Client: The target is the toxin RelG, from an unclassified Bacteroidales bacterium: MYNVIFSKKAEKMLNKLPNDYYRLIKRHISSLEQNPRPFGYCKLVGSDDKYRIRTGDYRVVYSIKDDVLTVKVIKIDHRSEVYRV

The starting antibody Fv, with heavy (HC) and light (LC) chains each numbered sequentially, is: VH: DVQLQESGPSLVKPSQTLSLTCSVTGDFDSGDPWSWIRKFPGNRLEYMGYVASDGRTAYNPSLKSRISITRDTSKNQYYLDLNSVTTEDTATYYCANFDGPYWGQGTLVTVSA VL: DIVLTQSPATLSVTPGNSVSLSCRASQSVSFWLHWYQQKSHESPRLLIKYINFRESGIPSRFSGSGSGTDFTLSINSVETEDFGMYFCQQGHKLPMTFGGGTKLEIK

Predicted structure:
């Protein structure tokens, strides 16, 4: 089981979402505890440790540290904003 | 305003390789995985597999020895190769982004001698 | 393979009435259950994803419910454009599978 932790940025975004998106995204993030590499995940280009999953119109960017069984949710953005650096 | 168009031959002979191209235009998320799905006569849908943005694939195990799904990011194109086809591979073939909503119009491929 | 069994196979309804379409999985698909509509000569159209999350642009008369192995697509006040095939699809385990479909037709 992976332990899932959140950045402050991710927590703030999560709390701003409409209720239906909040529940959906929480459900997807909770599933990462058992499988941090679900079907449809993507590894971010130019990163060794950052991954992305889709959740409706939002993207969840996270990192995986397998040696300590930890997933850190880095940010949650609308799909058009995830590619901004 | 995303459009997908399947292209390739409509008739393929048994034992040959079925090769299809999906061309994607518009404001799509190039980081999304892209899937191939087929619909057999009689309305049965089969999920064939997908290719992720990093080149990883996930294939239906029933097709694993015959299927290849690849992508060319410079052309915004996704490819399906299905080897050693039989008449049972006659179907309408669709490309789609991984959990929707974008689907191509489909292309009917008939496998016949 | 996870088998998705849809019932009924055909559902006849007068426009204006409400219907429910069933999808039952042979084992749990968690929340990875989606619904598609397909009309004659068209590609599938995503209606509902993740049990109950309506895709953008889908009319509010469509809704989904259920959990684990037992799922329902509901259409309140069916309109004439709603007639066609409806499929459920699971994305929980490989191979991802579709149900056999329910045909919604005019009574």
């Amino acid at each position: 089981m992976y332990n899932v932790i959140f950045s402050k940025k991710a927590e703030k975004m999560l709390n701003k979402l409409p209720n239906d998106y909040y529940r959906l995204i929480k459900r997807h993030i909770s599933s990462l505890e058992q499988n941090p590499r679900p079907f449809g995940y993507c590894k971010l280009v130019g990163s060794d440790d950052k991954y992305r999953i889709r959740t409706g119109d939002y993207r969840v960017v996270y990192s995986i540290k397998d040696d300590v069984l930890t997933v850190k949710v880095i940010k949650i953005d609308h799909r058009s904003e995830v590619y901004r650096v | 305003d995303v459009q997908l168009q399947e292209s390739g031959p409509s008739l393929v002979k048994p034992s040959q390789t079925l090769s299809l191209t999906c061309s994607v235009t518009g404001d799509f998320d190039s980081g999304d995985p892209w899937s191939w799905i087929r619909k057999f006569p009689g309305n049965r849908l089969e999920y064939m597999g997908y290719v992720a943005s990093d080149g990883r694939t996930a294939y239906n195990p029933s097709l694993k020895s015959r299927i290849s799904i690849t992508r060319d990011t410079s052309k915004n194109q996704y490819y399906l190769d299905l080897n050693s086809v039989t008449t049972e591979d006659t179907a309408t073939y669709y490309c789609a982004n991984f959990d929707g909503p974008y689907w191509g119009q489909g292309t009917l491929v008939t496998v016949s001698a | 393979d996870i088998v998705l069994t849809q019932s009924p196979a055909t559902l006849s309804v007068t426009p204006g009435n409400s219907v429910s379409l069933s999808c039952r999985a042979s084992q749990s698909v968690s929340f990875w259950l989606h619904w598609y509509q397909q009309k004659s000569h068209e590609s599938p159209r995503l209606l509902i994803k993740y049990i109950n999350f309506r895709e953008s642009g889908i009319p509010s008369r469509f809704s989904g419910s259920g959990s684990g192995t037992d799922f329902t697509l509901s259409i309140n006040s069916v309109e004439t454009e709603d007639f066609g095939m409806y499929f459920c699809q699971q994305g929980h385990k490989l191979p991802m599978t579709f149900g056999g479909g329910t045909k919604l037709e005019i009574k």

Consultant: Every structure and binding effect I describe comes from computer prediction, not laboratory measurement.

Client: What happens with HC Asp99Asn plus LC Phe53Thr?

Consultant: This mutant is predicted to destabilize the complex severely. Originally, Asp99 in CDR-H3 forms a salt bridge with target Arg54, and Phe53 in CDR-L2 rests against target Asp20, Tyr21 and Leu24. The mutant has no reliable pose, so either the lost charge or the lost ring could be responsible.

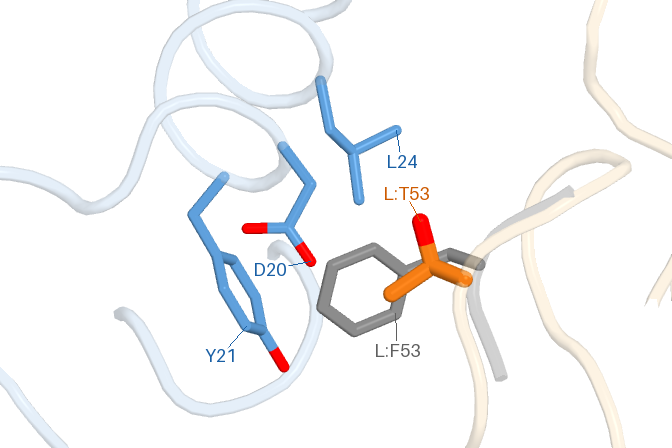
LC Phe53Thr beside target Asp20, Tyr21 and Leu24, with the old side chain gray, the new one orange and target residues blue. These views use one predicted model apiece and draw its polar contacts as dashes; some don't hold up in repeat predictions, and the text doesn't count them.

Client: And HC Asn97Thr with HC Phe98Ile?

Consultant: The pair is predicted to be neutral. In CDR-H3, position 97 gives up a faint contact with target Arg54, while Ile98 only grazes the target where Phe98 packs against its Phe39 and Gly40. Hydrogen bonds to target Tyr41 and Arg54 vanish elsewhere too, so the contacts don't explain the unchanged rank.

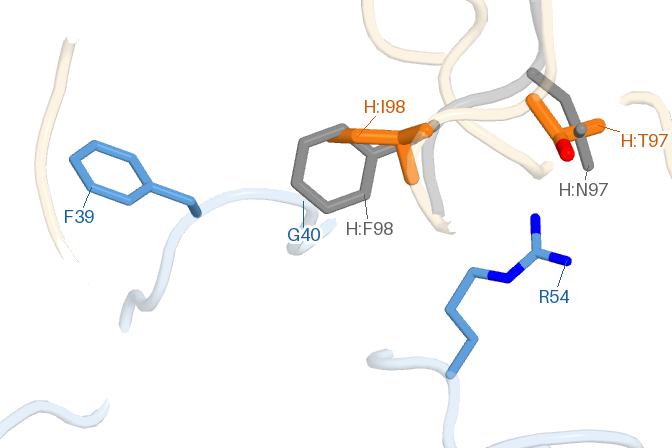
HC Phe98Ile and Asn97Thr with target Phe39, Gly40 and Arg54.

Client: What about HC Arg56Lys?

Consultant: It ranks lower. Arg56 in CDR-H2 lies against target Tyr41 and hydrogen-bonds to its backbone and side chain. The lysine mutant cannot be placed confidently. Since the charge is preserved, arginine's flat, hydrogen-bonding guanidinium group probably matters.

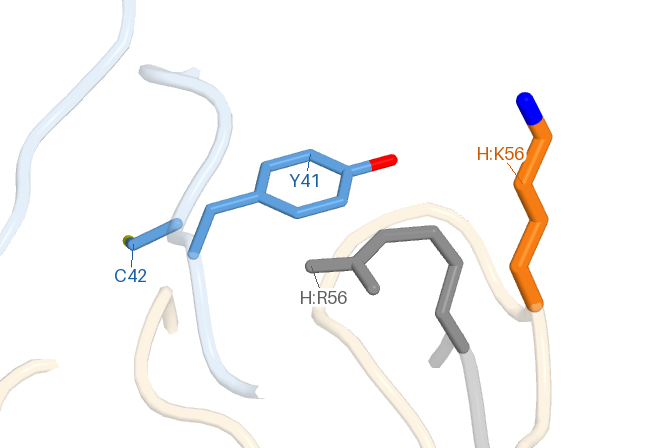
HC Arg56Lys near target Tyr41 and Cys42.

Client: HC Asp99Gly together with LC Phe53Trp?

Consultant: Predicted affinity decreases sharply, with no trustworthy pose. Glycine cannot keep the salt bridge to target Arg54, and tryptophan may fit poorly against target Asp20, Tyr21 and Leu24. The effects cannot be separated, and the starting design remains the incumbent.

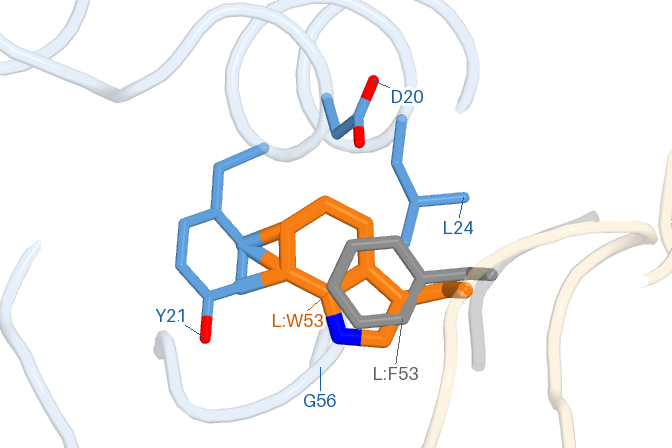
LC Phe53Trp with target Asp20, Tyr21, Leu24 and Gly56.

Client: How do LC Ile51Glu and LC His92Asn fare?

Consultant: They rank higher, and this mutant becomes the incumbent. Ile51 in CDR-L2 hardly reaches target Arg27, whereas Glu51 forms a salt bridge with it. Position 92 in CDR-L3 just brushes target Phe39 before and after. The charge pairing is a plausible explanation, though neither substitution is tested alone.

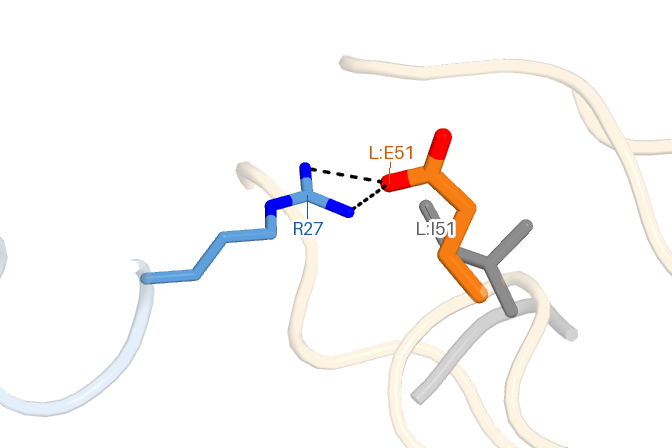
LC Ile51Glu beside target Arg27.

Client: What does LC Trp32Arg do?

Consultant: It is predicted to stabilize the complex and is carried forward. In CDR-L1, tryptophan's packing against target His28 gives way to a hydrogen bond from arginine to target Ser31. HC Tyr50 also stops packing against target Gly40. A long hydrogen-bond donor seems to suit this polar part of the helix better than a bulky ring.

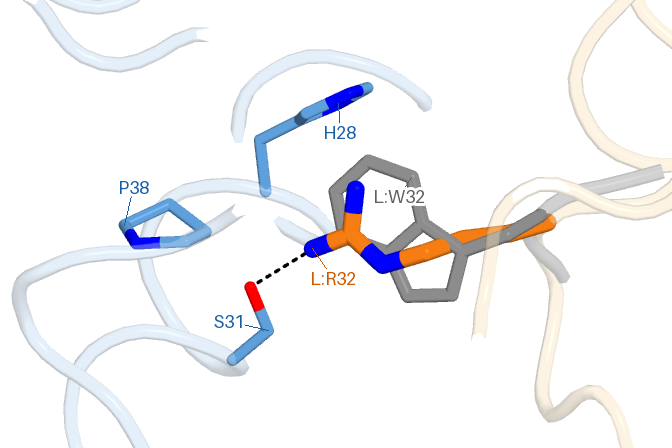
LC Trp32Arg with target His28, Ser31 and Pro38.

Client: And HC Asp99Asn with LC Met96Leu?

Consultant: The mutant ranks about level with the incumbent, which stays. Leu96 in CDR-L3 packs against target Phe39 just as methionine does. In this incumbent, Asp99 only skims target Arg54 and Thr55, and asparagine likewise skims Arg54. With the salt bridge already absent, removing the charge may cost little.

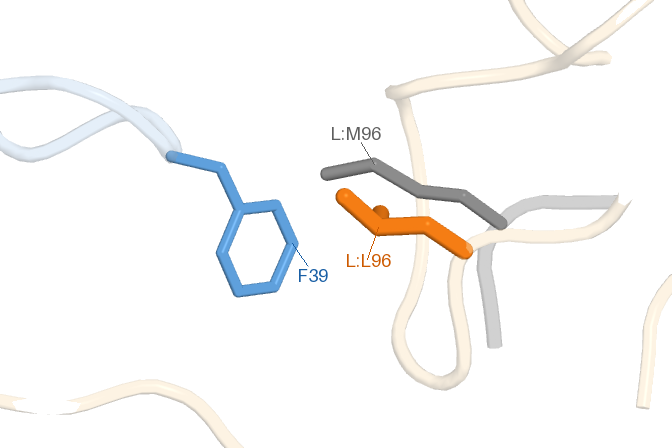
LC Met96Leu beside target Phe39.

Client: What if HC Asp99Asn is paired with HC Phe98Leu?

Consultant: Predicted affinity is essentially unchanged, so neither is adopted. Leu98 keeps the packing on target Phe39 but not Gly40, while Asn99 hydrogen-bonds to the Gly40 backbone. That gain may be offset elsewhere: HC Tyr50 loses its bond to that backbone, HC Gly31 its bond to target Arg52, and HC Pro33 its contact with target Cys42.

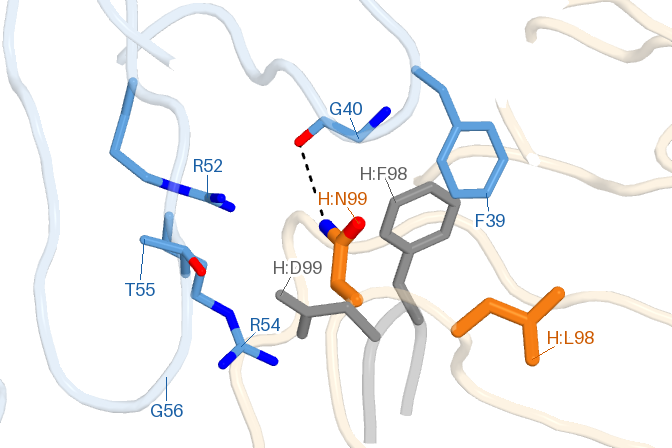
HC Asp99Asn and Phe98Leu with target Phe39, Gly40, Arg52 and Arg54.

Client: How about HC Asp27Leu, Asp29Ser and Asp99Ser, plus LC Leu94Ile?

Consultant: The combination is predicted to be strongly deleterious. In CDR-H1, Ser29 trades salt bridges with target Arg52 and Arg59 for packing on target Tyr83, and Leu27 exchanges a faint touch on target Arg79 for packing on Val82. Ser99 hydrogen-bonds to target Arg54, but Ile94 in CDR-L3 loses hold of target Phe39. Stripping several acids from opposite an arginine-rich surface may hurt, as may the lost packing.

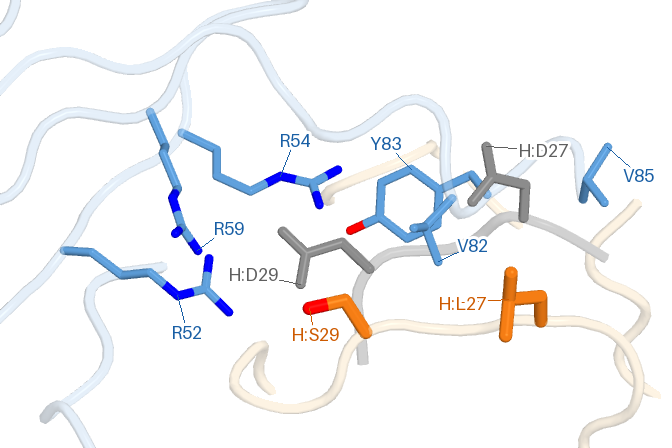
HC Asp29Ser and Asp27Leu with target Arg52, Arg59, Val82 and Tyr83.

Client: And HC Asp27Gln and Asp29Trp with LC Phe53Arg and Leu94Val?

Consultant: This ranks far lower, and its pose is too uncertain to interpret. It removes acids near target Arg52, Arg59 and Arg79, replaces the ring against target Tyr21 and Leu24 with a charge, and shortens a side chain touching target Phe39. Any of these could contribute.

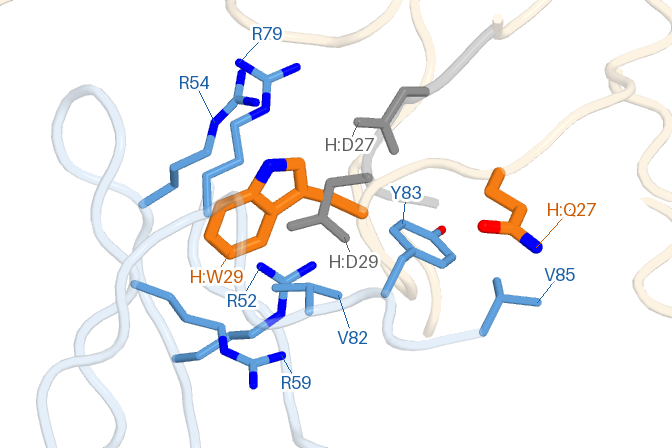
HC Asp29Trp and Asp27Gln with target Arg52, Arg59, Arg79 and Tyr83.

Client: What about HC Asp29Ile alone?

Consultant: It is predicted to be neutral, leaving the incumbent in place. The salt bridges to target Arg52 and Arg59 disappear, and isoleucine makes no lasting contact. Visible salt bridges are not necessarily essential, so losing Asp29 probably cannot by itself explain the previous two results.

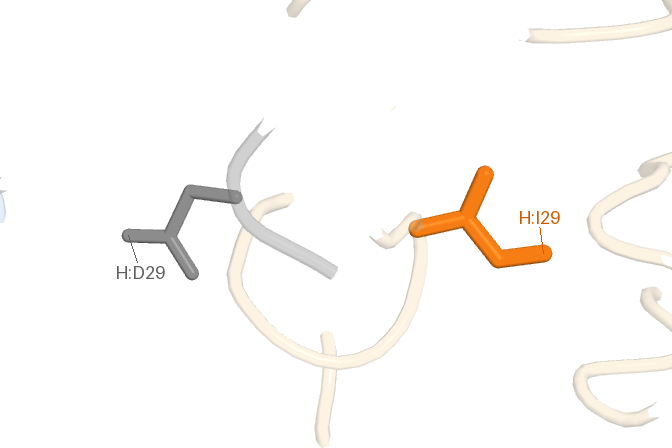
HC Asp29Ile, with the old binder laid onto the new pose and no target residue close enough to be drawn.

Client: What comes of HC Ser53Gly, Phe98Leu and Asp99Asn with LC Met96Leu?

Consultant: Predicted affinity increases, and all four enter the incumbent. Gly53 in CDR-H2 drops a marginal contact with target Cys42. Both leucines pack on target Phe39, and Asn99 lies against target Gly40, hydrogen-bonding to its backbone. HC Pro33 shifts from target Cys42 to Phe39, and HC Asp29 gains a salt bridge to target Arg54, although the HC Gly31 and Tyr50 hydrogen bonds go. Glycine may let the loops settle differently, but the benefit could require the whole combination.

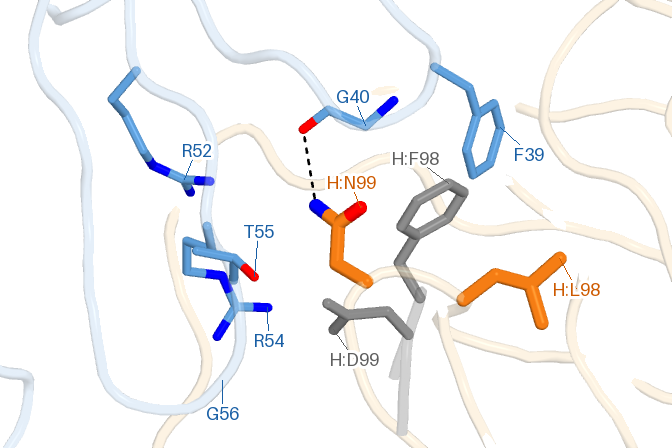
HC Asp99Asn and Phe98Leu with target Phe39, Gly40, Arg52 and Arg54.

Client: And HC Tyr50Ser with LC Tyr50His?

Consultant: These are predicted to destabilize the complex. LC His50 in CDR-L2 retains tyrosine's packing on target Leu24 and His28. HC Ser50 in CDR-H2, however, scarcely reaches target Phe39, where tyrosine packs, and HC Leu98 loses that contact too. Thinner hydrophobic cover around Phe39 is a likely cause, though the histidine may contribute.

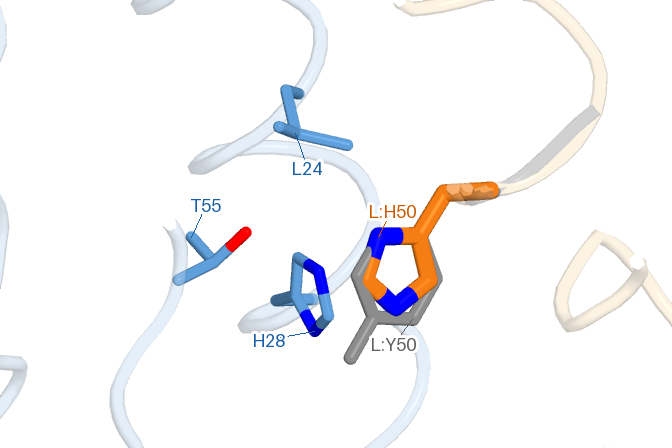
LC Tyr50His with target Leu24, His28 and Thr55.

Client: What does HC Asn97Arg do?

Consultant: The mutant ranks much lower. Asparagine only grazes target Arg54, while arginine presses against it and brings positive charge near both Arg54 and target Arg79. HC Asp54 gains contact with target Lys43, but HC Asn99 lets go of target Gly40 and HC Pro33 of target Phe39. Charge repulsion probably disturbs the fit.

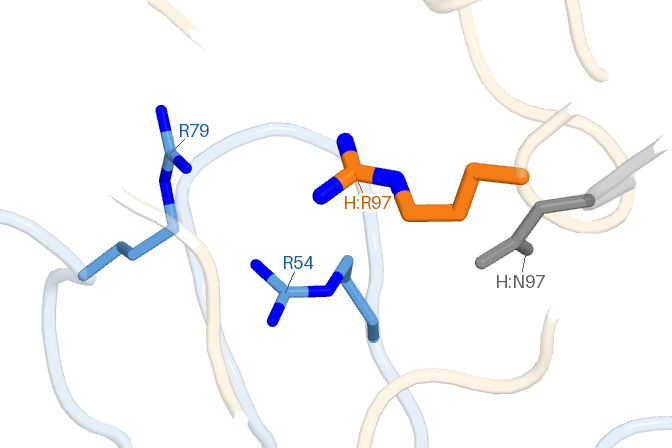
HC Asn97Arg beside target Arg54 and Arg79.

Client: How about HC Tyr50Phe and LC Phe31Tyr?

Consultant: The pair is predicted to be beneficial and joins the incumbent. HC Phe50 preserves the packing on target Phe39, suggesting that the ring suffices there. LC Tyr31 in CDR-L1 keeps phenylalanine's packing on target Arg27 and His28, extends it to Ser31, and adds hydrogen bonds to His28 and Ser31. Those bonds may explain the gain, but neither substitution is isolated.

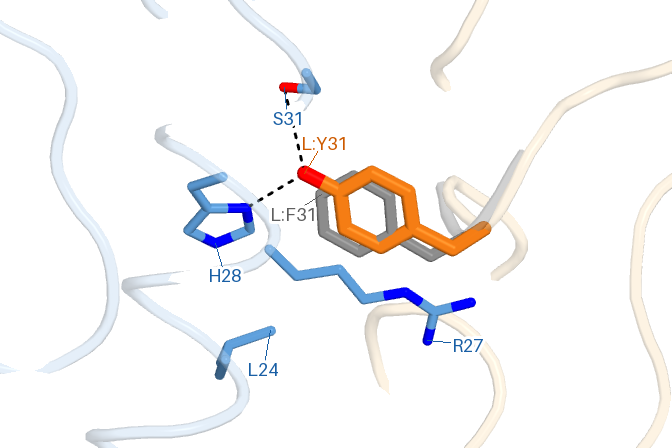
LC Phe31Tyr with target Leu24, Arg27, His28 and Ser31.

Client: And HC Asn97Lys with LC Tyr50Arg?

Consultant: Predicted affinity decreases steeply, and no dependable pose emerges. Lysine would put positive charge near target Arg54, echoing Asn97Arg, while LC Arg50 removes the ring lying on target Leu24 and His28. Either could be costly.

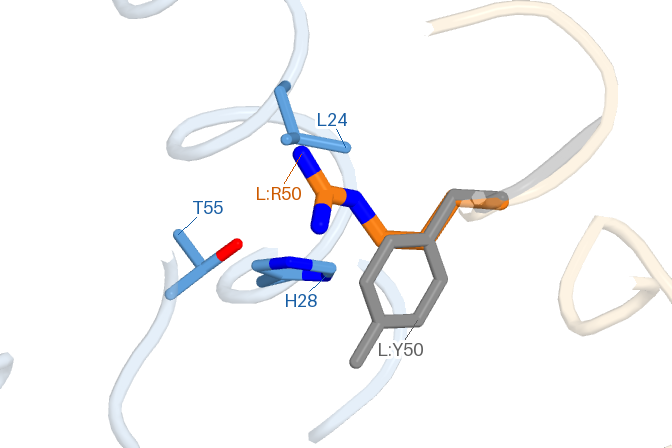
LC Tyr50Arg with target Leu24, His28 and Thr55, the mutant laid onto the earlier design's pose.

Client: Which design is best overall?

Consultant: The incumbent, which ranks far higher than the start and has a confidently predicted interface. It carries HC Tyr50Phe, Ser53Gly, Phe98Leu and Asp99Asn, and LC Phe31Tyr, Trp32Arg, Ile51Glu, His92Asn and Met96Leu: VH: DVQLQESGPSLVKPSQTLSLTCSVTGDFDSGDPWSWIRKFPGNRLEYMGFVAGDGRTAYNPSLKSRISITRDTSKNQYYLDLNSVTTEDTATYYCANLNGPYWGQGTLVTVSA VL: DIVLTQSPATLSVTPGNSVSLSCRASQSVSYRLHWYQQKSHESPRLLIKYENFRESGIPSRFSGSGSGTDFTLSINSVETEDFGMYFCQQGNKLPLTFGGGTKLEIK

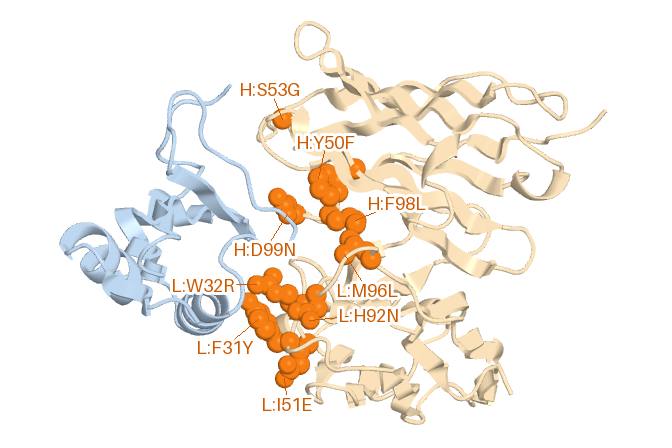
The whole final complex, with the target pale blue, the binder pale orange and side chains that differ from the start as orange spheres.

Client: What does this target want from a binder?

Consultant: The predictions favor hydrophobic cover around target Phe39, supplied by HC Pro33, Phe50 and Leu98 and LC Leu96. Beside it, they favor hydrogen bonding from HC Asn99 to the target Gly40 backbone and from HC Arg56 to target Tyr41.

Along the target helix, they favor rings at LC 50 and 53 over Leu24 and its neighbors, an acid at LC 51 facing Arg27, and the donors LC Tyr31 and Arg32 toward His28 and Ser31. Target Arg52, Arg54 and Arg79 pair with HC Asp27, Asp29 and Asp32, although Asp29 alone appears replaceable.

They disfavor positive charge at HC 97 and lysine at HC 56. Removing several acids at once, shrinking HC 50, or replacing LC Phe53 or Leu94 also looks risky, though that evidence comes only from combined substitutions.